The target was ribosome-binding factor A from Gammaproteobacteria.

Target sequence: MAKEFSRTRRLGEQVRRDLAALMRSEIDDRRVAMVSITQVEISRDLAHAKVWVTYLGPEAERPAVLKQLAEHAGLLRQQLGRGLHVRTVPRLAFVYDESIERGAKLDALIRQAVAEDAARHPDDADGHPGDDDPA

Starting minibinder sequence: PNPRPGETPEERAERKRKMLEWMHPMFRAFAEQVLSKRRKELEAAGVSEKAQKKILKALLKHLEAHFQEVVQEFLNQ

Modelled complex:
């Protein structure tokens, strides 16, 4: 049981590395260079891979970039199979990873900054403003 | 693997610095895009403009670390 978990995690890591290179070489879209694969989750039967991605670019372009990845999923799977030494090459599904934009990490950054601001101006008794130039 | 034969560690570091400098406007635009979705919430909570600038700065640092793999993939090609 521990070995099976380790095996699928290792396969997911290998798929992540291989897929990152394949996306750049197989998809003729410059925006793909700004895509990062954050995680690959392989199903227990090894038939399916959920590929979590982020995109360093305008939010308005995100659906088009995801569509490019999805349209190339079959080609990418085929090329992935040429390099993998496995019986079953997983089918690929691309999902946007929103954790950088809506996750606990961003919430924690906001809470920390708010708390630091409150601590610096509890009552302004010091009379020492932290006023900065606008901009 | 050596993607650029003859490149010294100093030359690679300079290429990375120039790459990050080129990418910085994209990081900033992404961070401002993320924060724009939260600005009404921050303003309603009375968060000062100074605190909002600190949030942007922290988010930029976090995003640069998050996308470090993208930078490395460019450097390794």
């Amino acid at each position: 049981m521990a070995k099976e978990f380790s095996r699928t995690r290792r396969l997911g890591e290998q798929v992540r590395r291989d897929l990152a290179a394949l996306m750049r070489s197989e998809i003729d879209d410059r925006r793909v260079a700004m895509v990062s694969i954050t995680q690959v989750e392989i199903s227990r039967d090894l038939a399916h891979a959920k590929v979590w991605v982020t995109y360093l670019g305008p939010e308005a372009e995100r659906p088009a970039v995801l569509k490019q990845l999805a349209e190339h999923a079959g080609l990418l799977r085929q090329q992935l199979g040429r390099g993998l030494h496995v019986r079953t090459v997983p089918r690929l599904a691309f999902v946007y990873d929103e954790s950088i934009e809506r996750g606990a990490k961003l919430d924690a950054l906001i809470r920390q900054a708010v708390a630091e601001d409150a601590a610096r101006h509890p009552d302004d008794a010091d009379g020492h403003p932290g006023d900065d130039d606008p901009a | 693997p050596n993607p650029r034969p003859g490149e010294t560690p100093e030359e690679r570091a300079e290429r990375k610095r120039k790459m990050l400098e080129w990418m910085h406007p994209m990081f900033r635009a992404f961070a401002e895009q993320v924060l724009s979705k939260r600005r009404k919430e921050l303003e309603a909570a009375g968060v000062s403009e100074k605190a909002q600038k600190k949030i942007l700065k922290a988010l930029l640092k976090h995003l640069e670390a998050h996308f470090q793999e993208v930078v490395q993939e460019f450097l390794n090609q």

Every structure and outcome described here came from computer prediction, and none was confirmed by experiment.

In the first step, the binder changes K50->Y and Q77->I gave a design predicted to bind more loosely than its parent, the starting minibinder. K50, on the second helix, had sat near the like charge of target R120, and tyrosine replaced that pairing with a hydrogen bond. Neither glutamine nor isoleucine at the binder's terminal position 77 held a lasting contact. These contacts did not explain the loss, and the parent was kept.

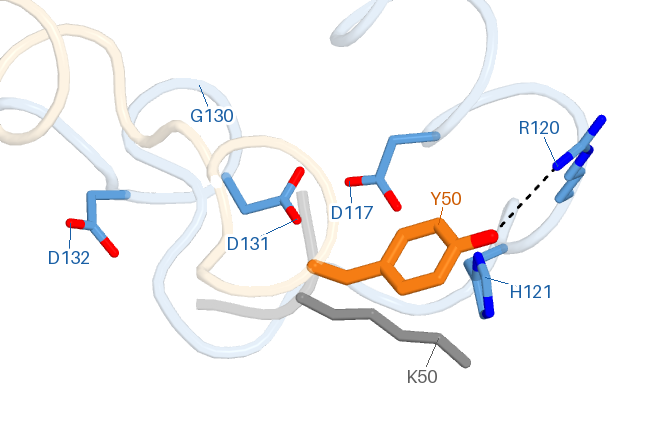
Binder change K50->Y, with the old side chain in gray, the new one in orange, and target residues including D117, R120 and H121 in blue. Here and below, any dashes link polar atoms that lie close in one sampled model; the text goes by what most predictions agree on, which may be fewer bonds.

K50->D with K54->W was a probable wash for predicted binding. Both lysines had lain near target R120; the aspartate found no regular partner, while the tryptophan rested on target A113. Removing both like-charge pairings brought no net benefit, which suggested that they had cost little. The parent was unchanged.

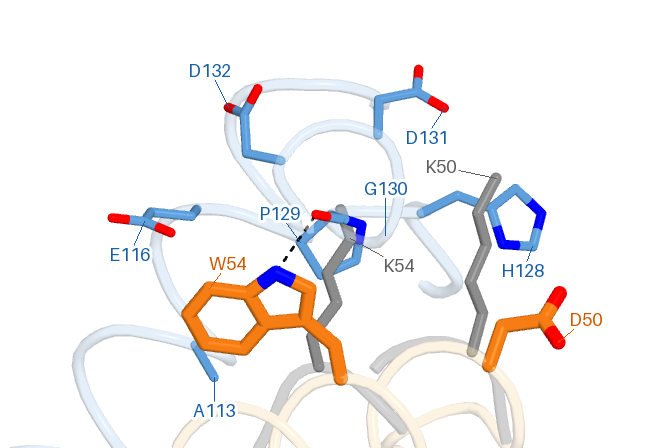
Binder changes K54->W and K50->D, with target A113, E116 and H128 to D132.

R38->H and E69->W rendered the binder less potent in the prediction and were dropped. R38, on the first helix, had formed a salt bridge with target D107, and E69, on the second, another with target R16. The histidine lay against target I110 instead, and the tryptophan against target R16, S36 and I37, while binder H62 and F67 each lost some packing. Ring contacts seemed a poor exchange for the paired charges.

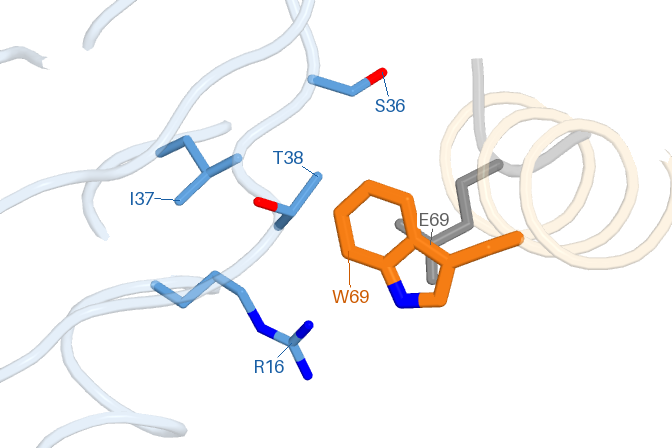
Binder change E69->W beside target R16, S36, I37 and T38.

K50->S with F67->I was flagged for a possible loss of computed affinity and was not kept. The serine left target R120 without finding another partner. F67, on the second helix, had nestled among target S36, T54, Y55 and L56, whereas isoleucine held none of them. Binder H62 and H66 also lost target I100, and binder E69 lost its salt bridge, although the first helix gained some contacts. A shorter, branched side chain may have been unable to span the surface that the flat ring covered.

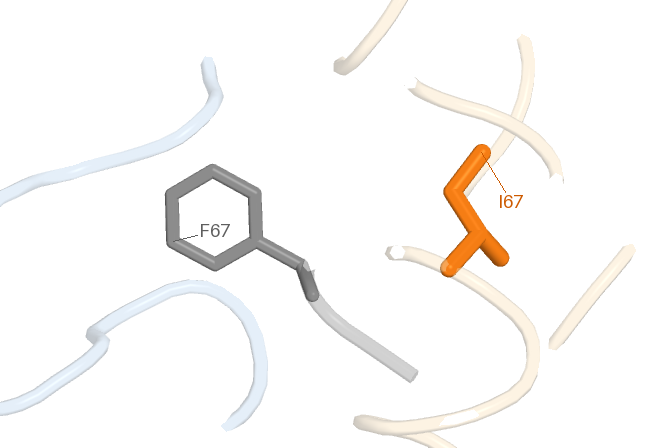
Binder change F67->I, with the old binder laid onto the new pose and no target residue near enough to draw.

The variant with K37->D and F67->D was expected to be far less able to bind, and the parent stayed. K37, on the first helix, had formed salt bridges with target E59 and E101, though it also lay near target R62. The variant could not be placed reliably on the target, so its contacts were unknown. Plausibly, one aspartate put a negative charge beside the glutamates while the other put a water-seeking group where a ring had packed.

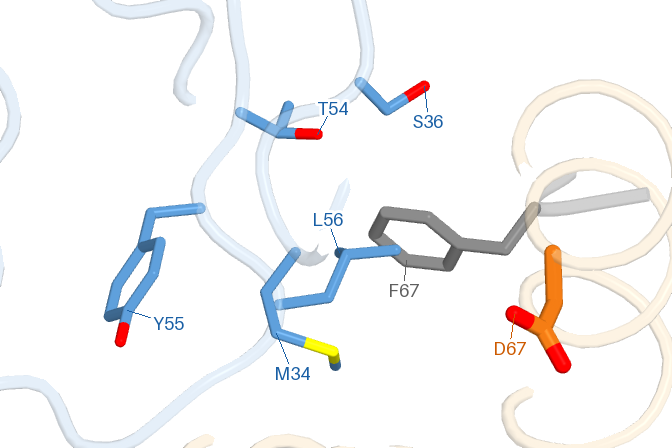
Binder change F67->D, shown with target M34, S36, T54, Y55 and L56.

F67->V and E73->I likely made a far looser binder than the parent, according to the prediction, and were discarded. Isoleucine at binder position 73 still touched target R24, as glutamate had, but valine kept none of the contacts of F67. The pose shifted: the first helix picked up contacts with target R30, M34 and G57, while binder V70 and F74 came away from M34. Loss of the ring again seemed the likelier cause.

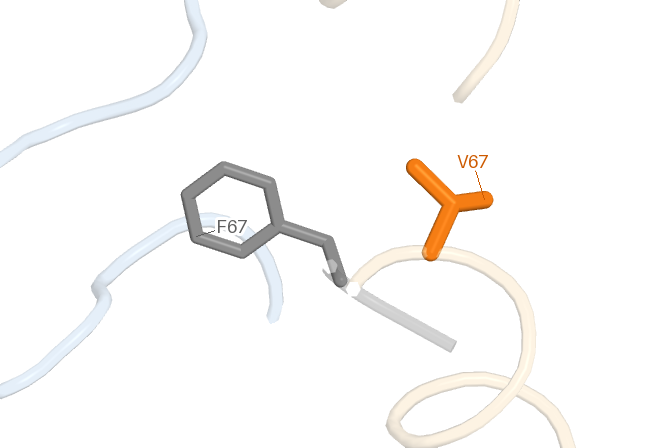
Binder change F67->V, with the old binder superposed on the new pose and no target residue within drawing range.

For F30->V with K37->Y, the prediction was a probable impairment of binding, so neither was retained. F30, on the first helix, had spanned target L56, I100 and E101; the smaller valine reached only target L56 and G57. The tyrosine lay against target E59 and hydrogen-bonded to it, but could not reproduce the lysine's salt bridges. Either the reduced packing or the missing charge could have accounted for the result.

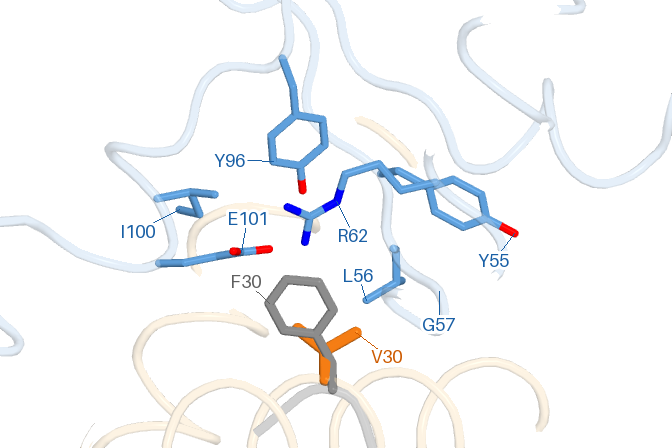
Binder change F30->V among target residues including L56, G57, I100 and E101.

R38->N and K53->R rendered the modelled binder less potent and were set aside. The short, neutral asparagine lost the salt bridge to target D107 and only grazed target E101 and L106. Farther off, binder F67 lost target Y55 and binder V70 lost target M34. Since binder position 53 had no settled contact before or after, suspicion fell mainly on the change at 38.

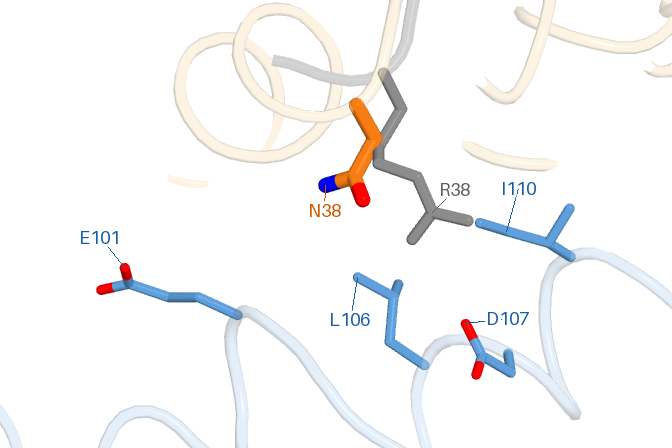
Binder change R38->N with target E101, L106, D107 and I110.

The variant combining F30->V and L42->F was predicted to be less able to bind, leaving the parent in place. L42, late in the first helix, had only brushed target I110, and phenylalanine settled fully against it. Valine again gave up target I100 and E101, touching just L56 and G57. Both impaired variants carrying F30->V pointed to a need for the larger ring, although that change was never tried alone.

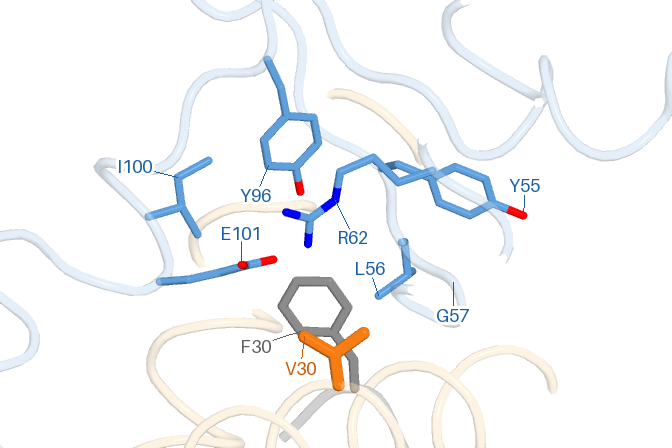
Binder change F30->V, with target Y55, L56, G57, I100 and E101 among the residues drawn.

I55->L with F74->H registered as possibly neutral for computed affinity, and the parent was retained. Both lay on the second helix. Leucine traded the isoleucine's contacts with target I110 and A113 for L109 and I110, and histidine covered target A33 and M34 just as phenylalanine had. Side chains of similar size appeared able to do much the same work here.

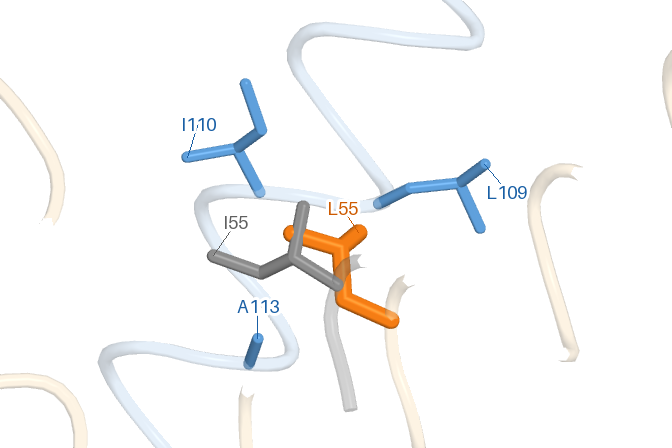
Binder change I55->L beside target L109, I110 and A113.

K53->R and E73->D were expected to leave the binder about as able to bind as before, and were not carried forward. Binder position 53 still found no steady partner. The aspartate kept the glutamate's contact with target R24 and added a salt bridge to it. That brought no evident gain, perhaps because pairing charges only repaid the cost of taking them from water.

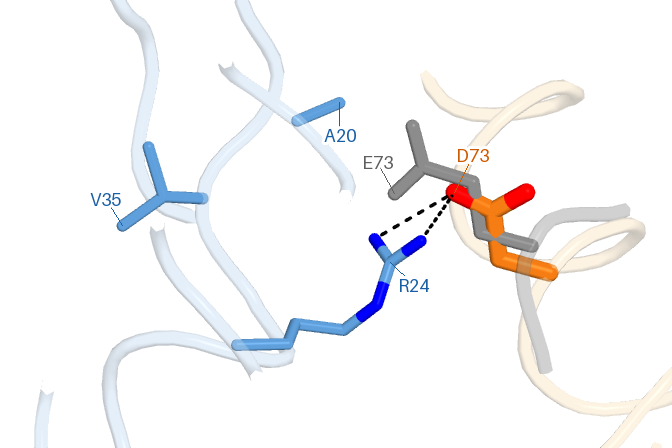
Binder change E73->D with target A20, R24 and V35.

K50->R and F67->Y made what was predicted to be a far looser binder, and both were dropped. No trustworthy pose emerged, so there were no new contacts to consult. Arginine preserved the positive charge that had lain near target R120, while tyrosine added a hydroxyl to the ring that had met target S36 and T54 to L56. That site may have had no room or no partner for the hydroxyl, in which case aromatic character alone was insufficient.

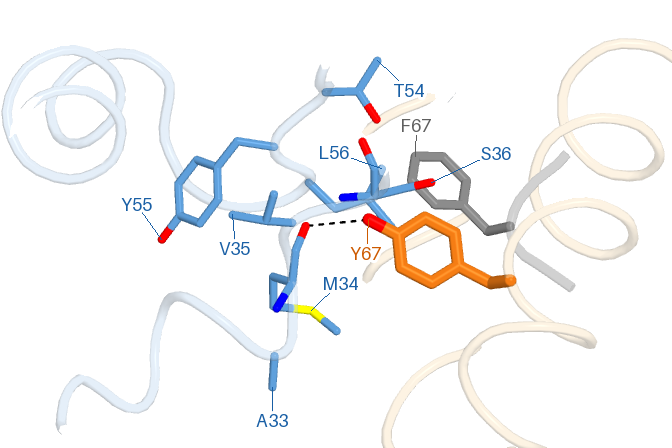
Binder change F67->Y, shown with target A33 to S36 and T54 to L56.

M26->V with V70->Y amounted to a probable large impairment of modelled binding, and the parent stood. Both original residues had touched target M34, from the first and second helices respectively. V26 kept that contact and added target L56. Y70 instead met target S36 and hydrogen-bonded to target R24, while binder F67 lost target T54 and Y55 and binder E69 lost its salt bridge. The bulky tyrosine may have pried its neighbours away.

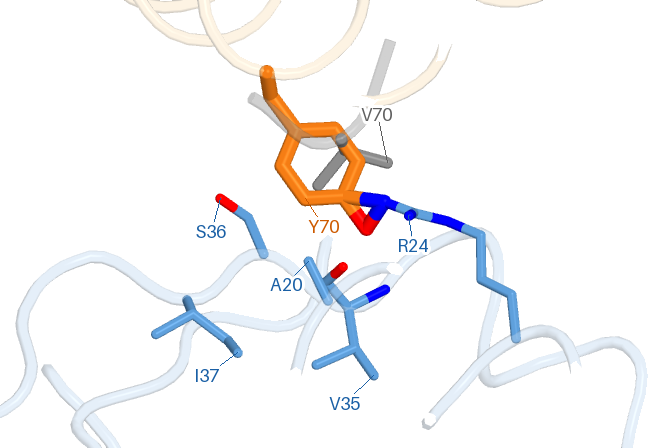
Binder change V70->Y near target R24, V35 and S36, with the old binder laid onto the new pose.

F67->H and E73->A rendered the binder far less potent in the prediction and were rejected. The complex was too uncertain for its contacts to be read. Alanine removed most of the side chain that had rested on target R24, and histidine offered a smaller, more polar ring to the patch around target L56. The outcome fitted a preference for phenylalanine at binder position 67, without isolating it.

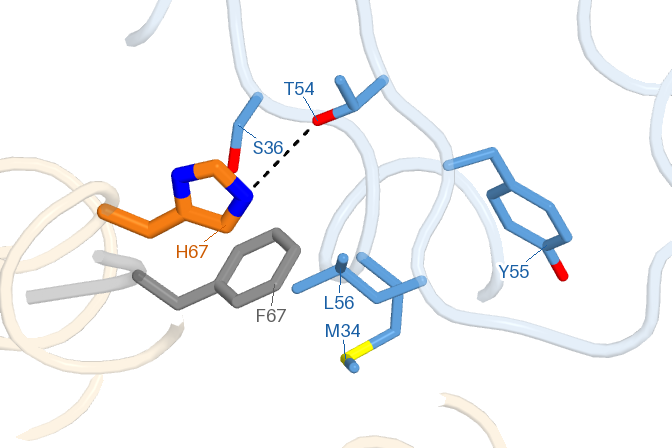
Binder change F67->H, shown with target M34, S36, T54, Y55 and L56.

V70->M with Q77->M drew a flag for possible loss of predicted affinity and was not adopted. M70 touched target S36 and L56 in place of M34, and M77 gave the binder's end a new contact with target R24. Meanwhile binder F67 lost target S36 and T54. As with tyrosine, a larger residue at 70 seemed to make its contacts at the expense of the ring one helical turn away.

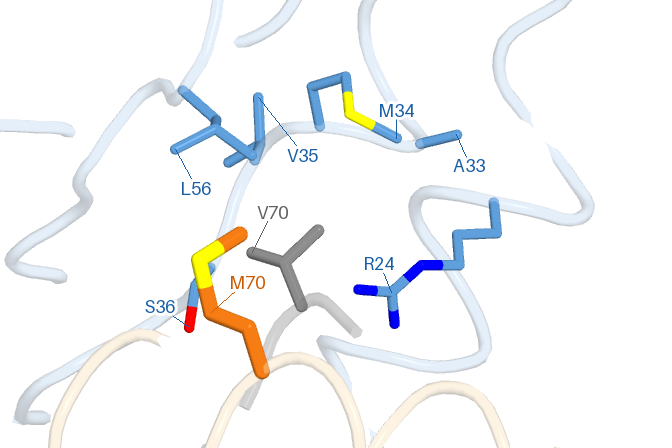
Binder change V70->M with target R24, A33 to S36 and L56.

The variant with H66->I and Q77->W was predicted to be better able to bind, and it became the parent. H66, on the second helix, had touched target I100; isoleucine reached both I100 and L56, plausibly a better match for these aliphatic side chains. The tryptophan lay against target R24. The pose also shifted, bringing binder M19 onto target R30 and binder W22 onto target R30 and R31. Binder R38 lost its bridge to target D107, and binder A51 and H62 lost target D117 and I100, respectively. The gain could not be assigned to either change alone.

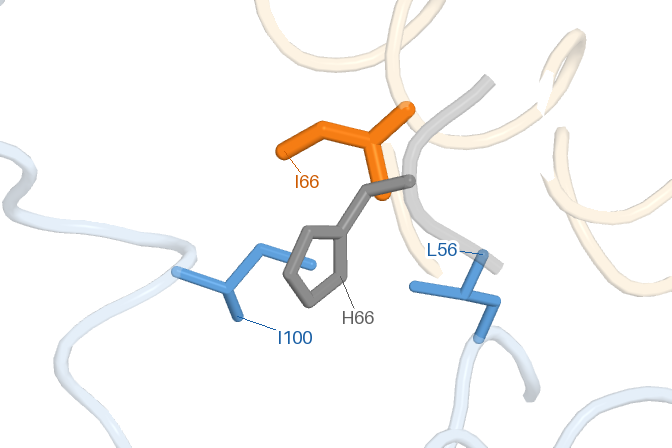
Binder change H66->I beside target L56 and I100, with the old binder superposed on the new pose.

Relative to this new parent, W22->F and L42->F likely made a far looser binder in the prediction, and were discarded. W22, on the first helix, had lain across target R30, R31 and M34, but phenylalanine kept no hold there, and binder M19 lost R30 too. F42 again firmed up a glancing contact with target I110. Tryptophan's broad ring may have been needed to cover the arginines and methionine, though L42->F, present in both this and an earlier impaired variant, could not be cleared.

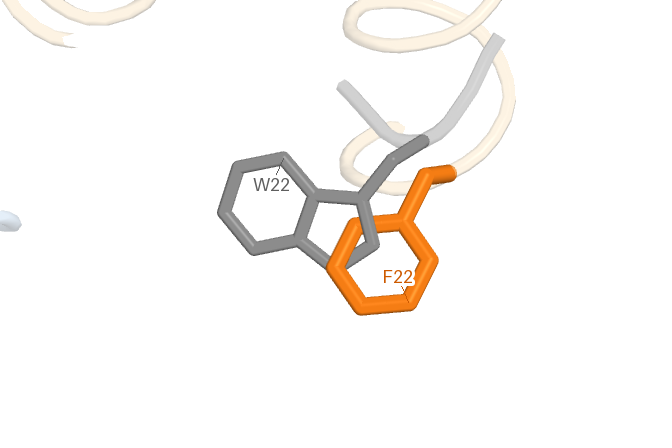
Binder change W22->F, with the old binder laid onto the new pose and no target residue close enough to show.

M26->Q with W77->Q was a probable improvement in computed binding, and this design became the parent. In the shifted pose, M26 had rested on target G57 and P58; glutamine lay against target M34 instead. Neighbouring binder F27 gained a backbone-to-backbone hydrogen bond with target L56, while binder R38 lost a hydrogen bond to the backbone of target E101. The restored Q77 still touched target R24, so that contact did not require tryptophan. The new backbone bond may have reflected closer seating of the first helix.

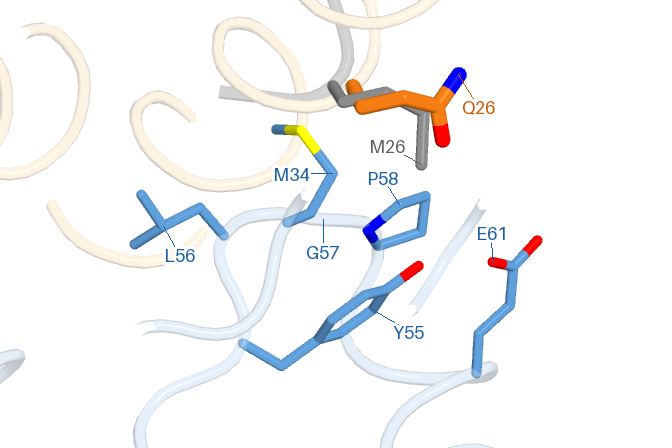
Binder change M26->Q with target M34, Y55 to P58 and E61.

L59->Q and V70->N rendered the binder neither more nor less potent in the prediction, and the parent was kept. L59, on the second helix, had only skimmed target I100, E101 and L106; glutamine lay against L106 and hydrogen-bonded to the backbone of E101. Asparagine kept the valine's contact with target L56 and bonded to the backbone of target A33. Binder S48 and A51 gained contacts with target D117, but binder R38 and L42 lost their packing on target L106 and I110. The gains and losses apparently balanced.

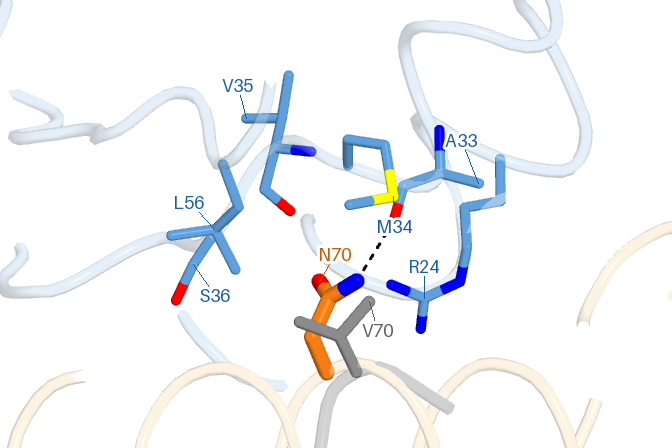
Binder change V70->N with target R24, A33 to S36 and L56.

The best design overall differed from the start only by H66->I and M26->Q. It was predicted to bind far better than the starting minibinder, through a confidently modelled interface.

Final sequence: PNPRPGETPEERAERKRKMLEWMHPQFRAFAEQVLSKRRKELEAAGVSEKAQKKILKALLKHLEAIFQEVVQEFLNQ

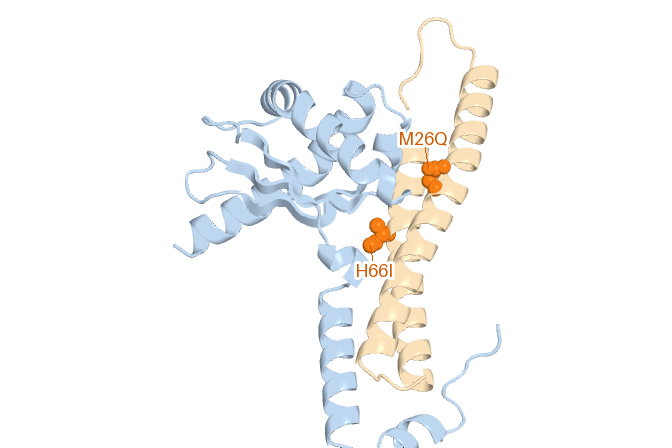
The whole final complex, with the target in pale blue, the binder in pale orange, and the side chains from M26->Q and H66->I as orange spheres.

The predictions favored a binder that gathered nonpolar side chains around target M34, L56 and I100: phenylalanines at binder positions 30 and 67, isoleucine at 66 and a compact residue at 70. Every variant that replaced F67, whether with an aliphatic, acidic or other aromatic residue, fared worse, though each carried a second change. On the first helix, the favored design laid W22 across target R30, R31 and M34, set Q26 against M34, and bonded the backbone of F27 to target L56.

Around that core, the favored design paired opposite charges: binder K37 with target E59, binder E41 with target R102, and binder E73 with target R24. Arginine also appeared preferable at binder position 38, although its original salt bridge proved dispensable. The predictions tolerated similar-sized replacements at binder positions 55 and 74, and asparagine at 70. They weighed against smaller side chains at 22 and 30, loss of the positive residues at 37 and 38, added bulk at 70 and, most consistently, replacement of the phenylalanine at 67.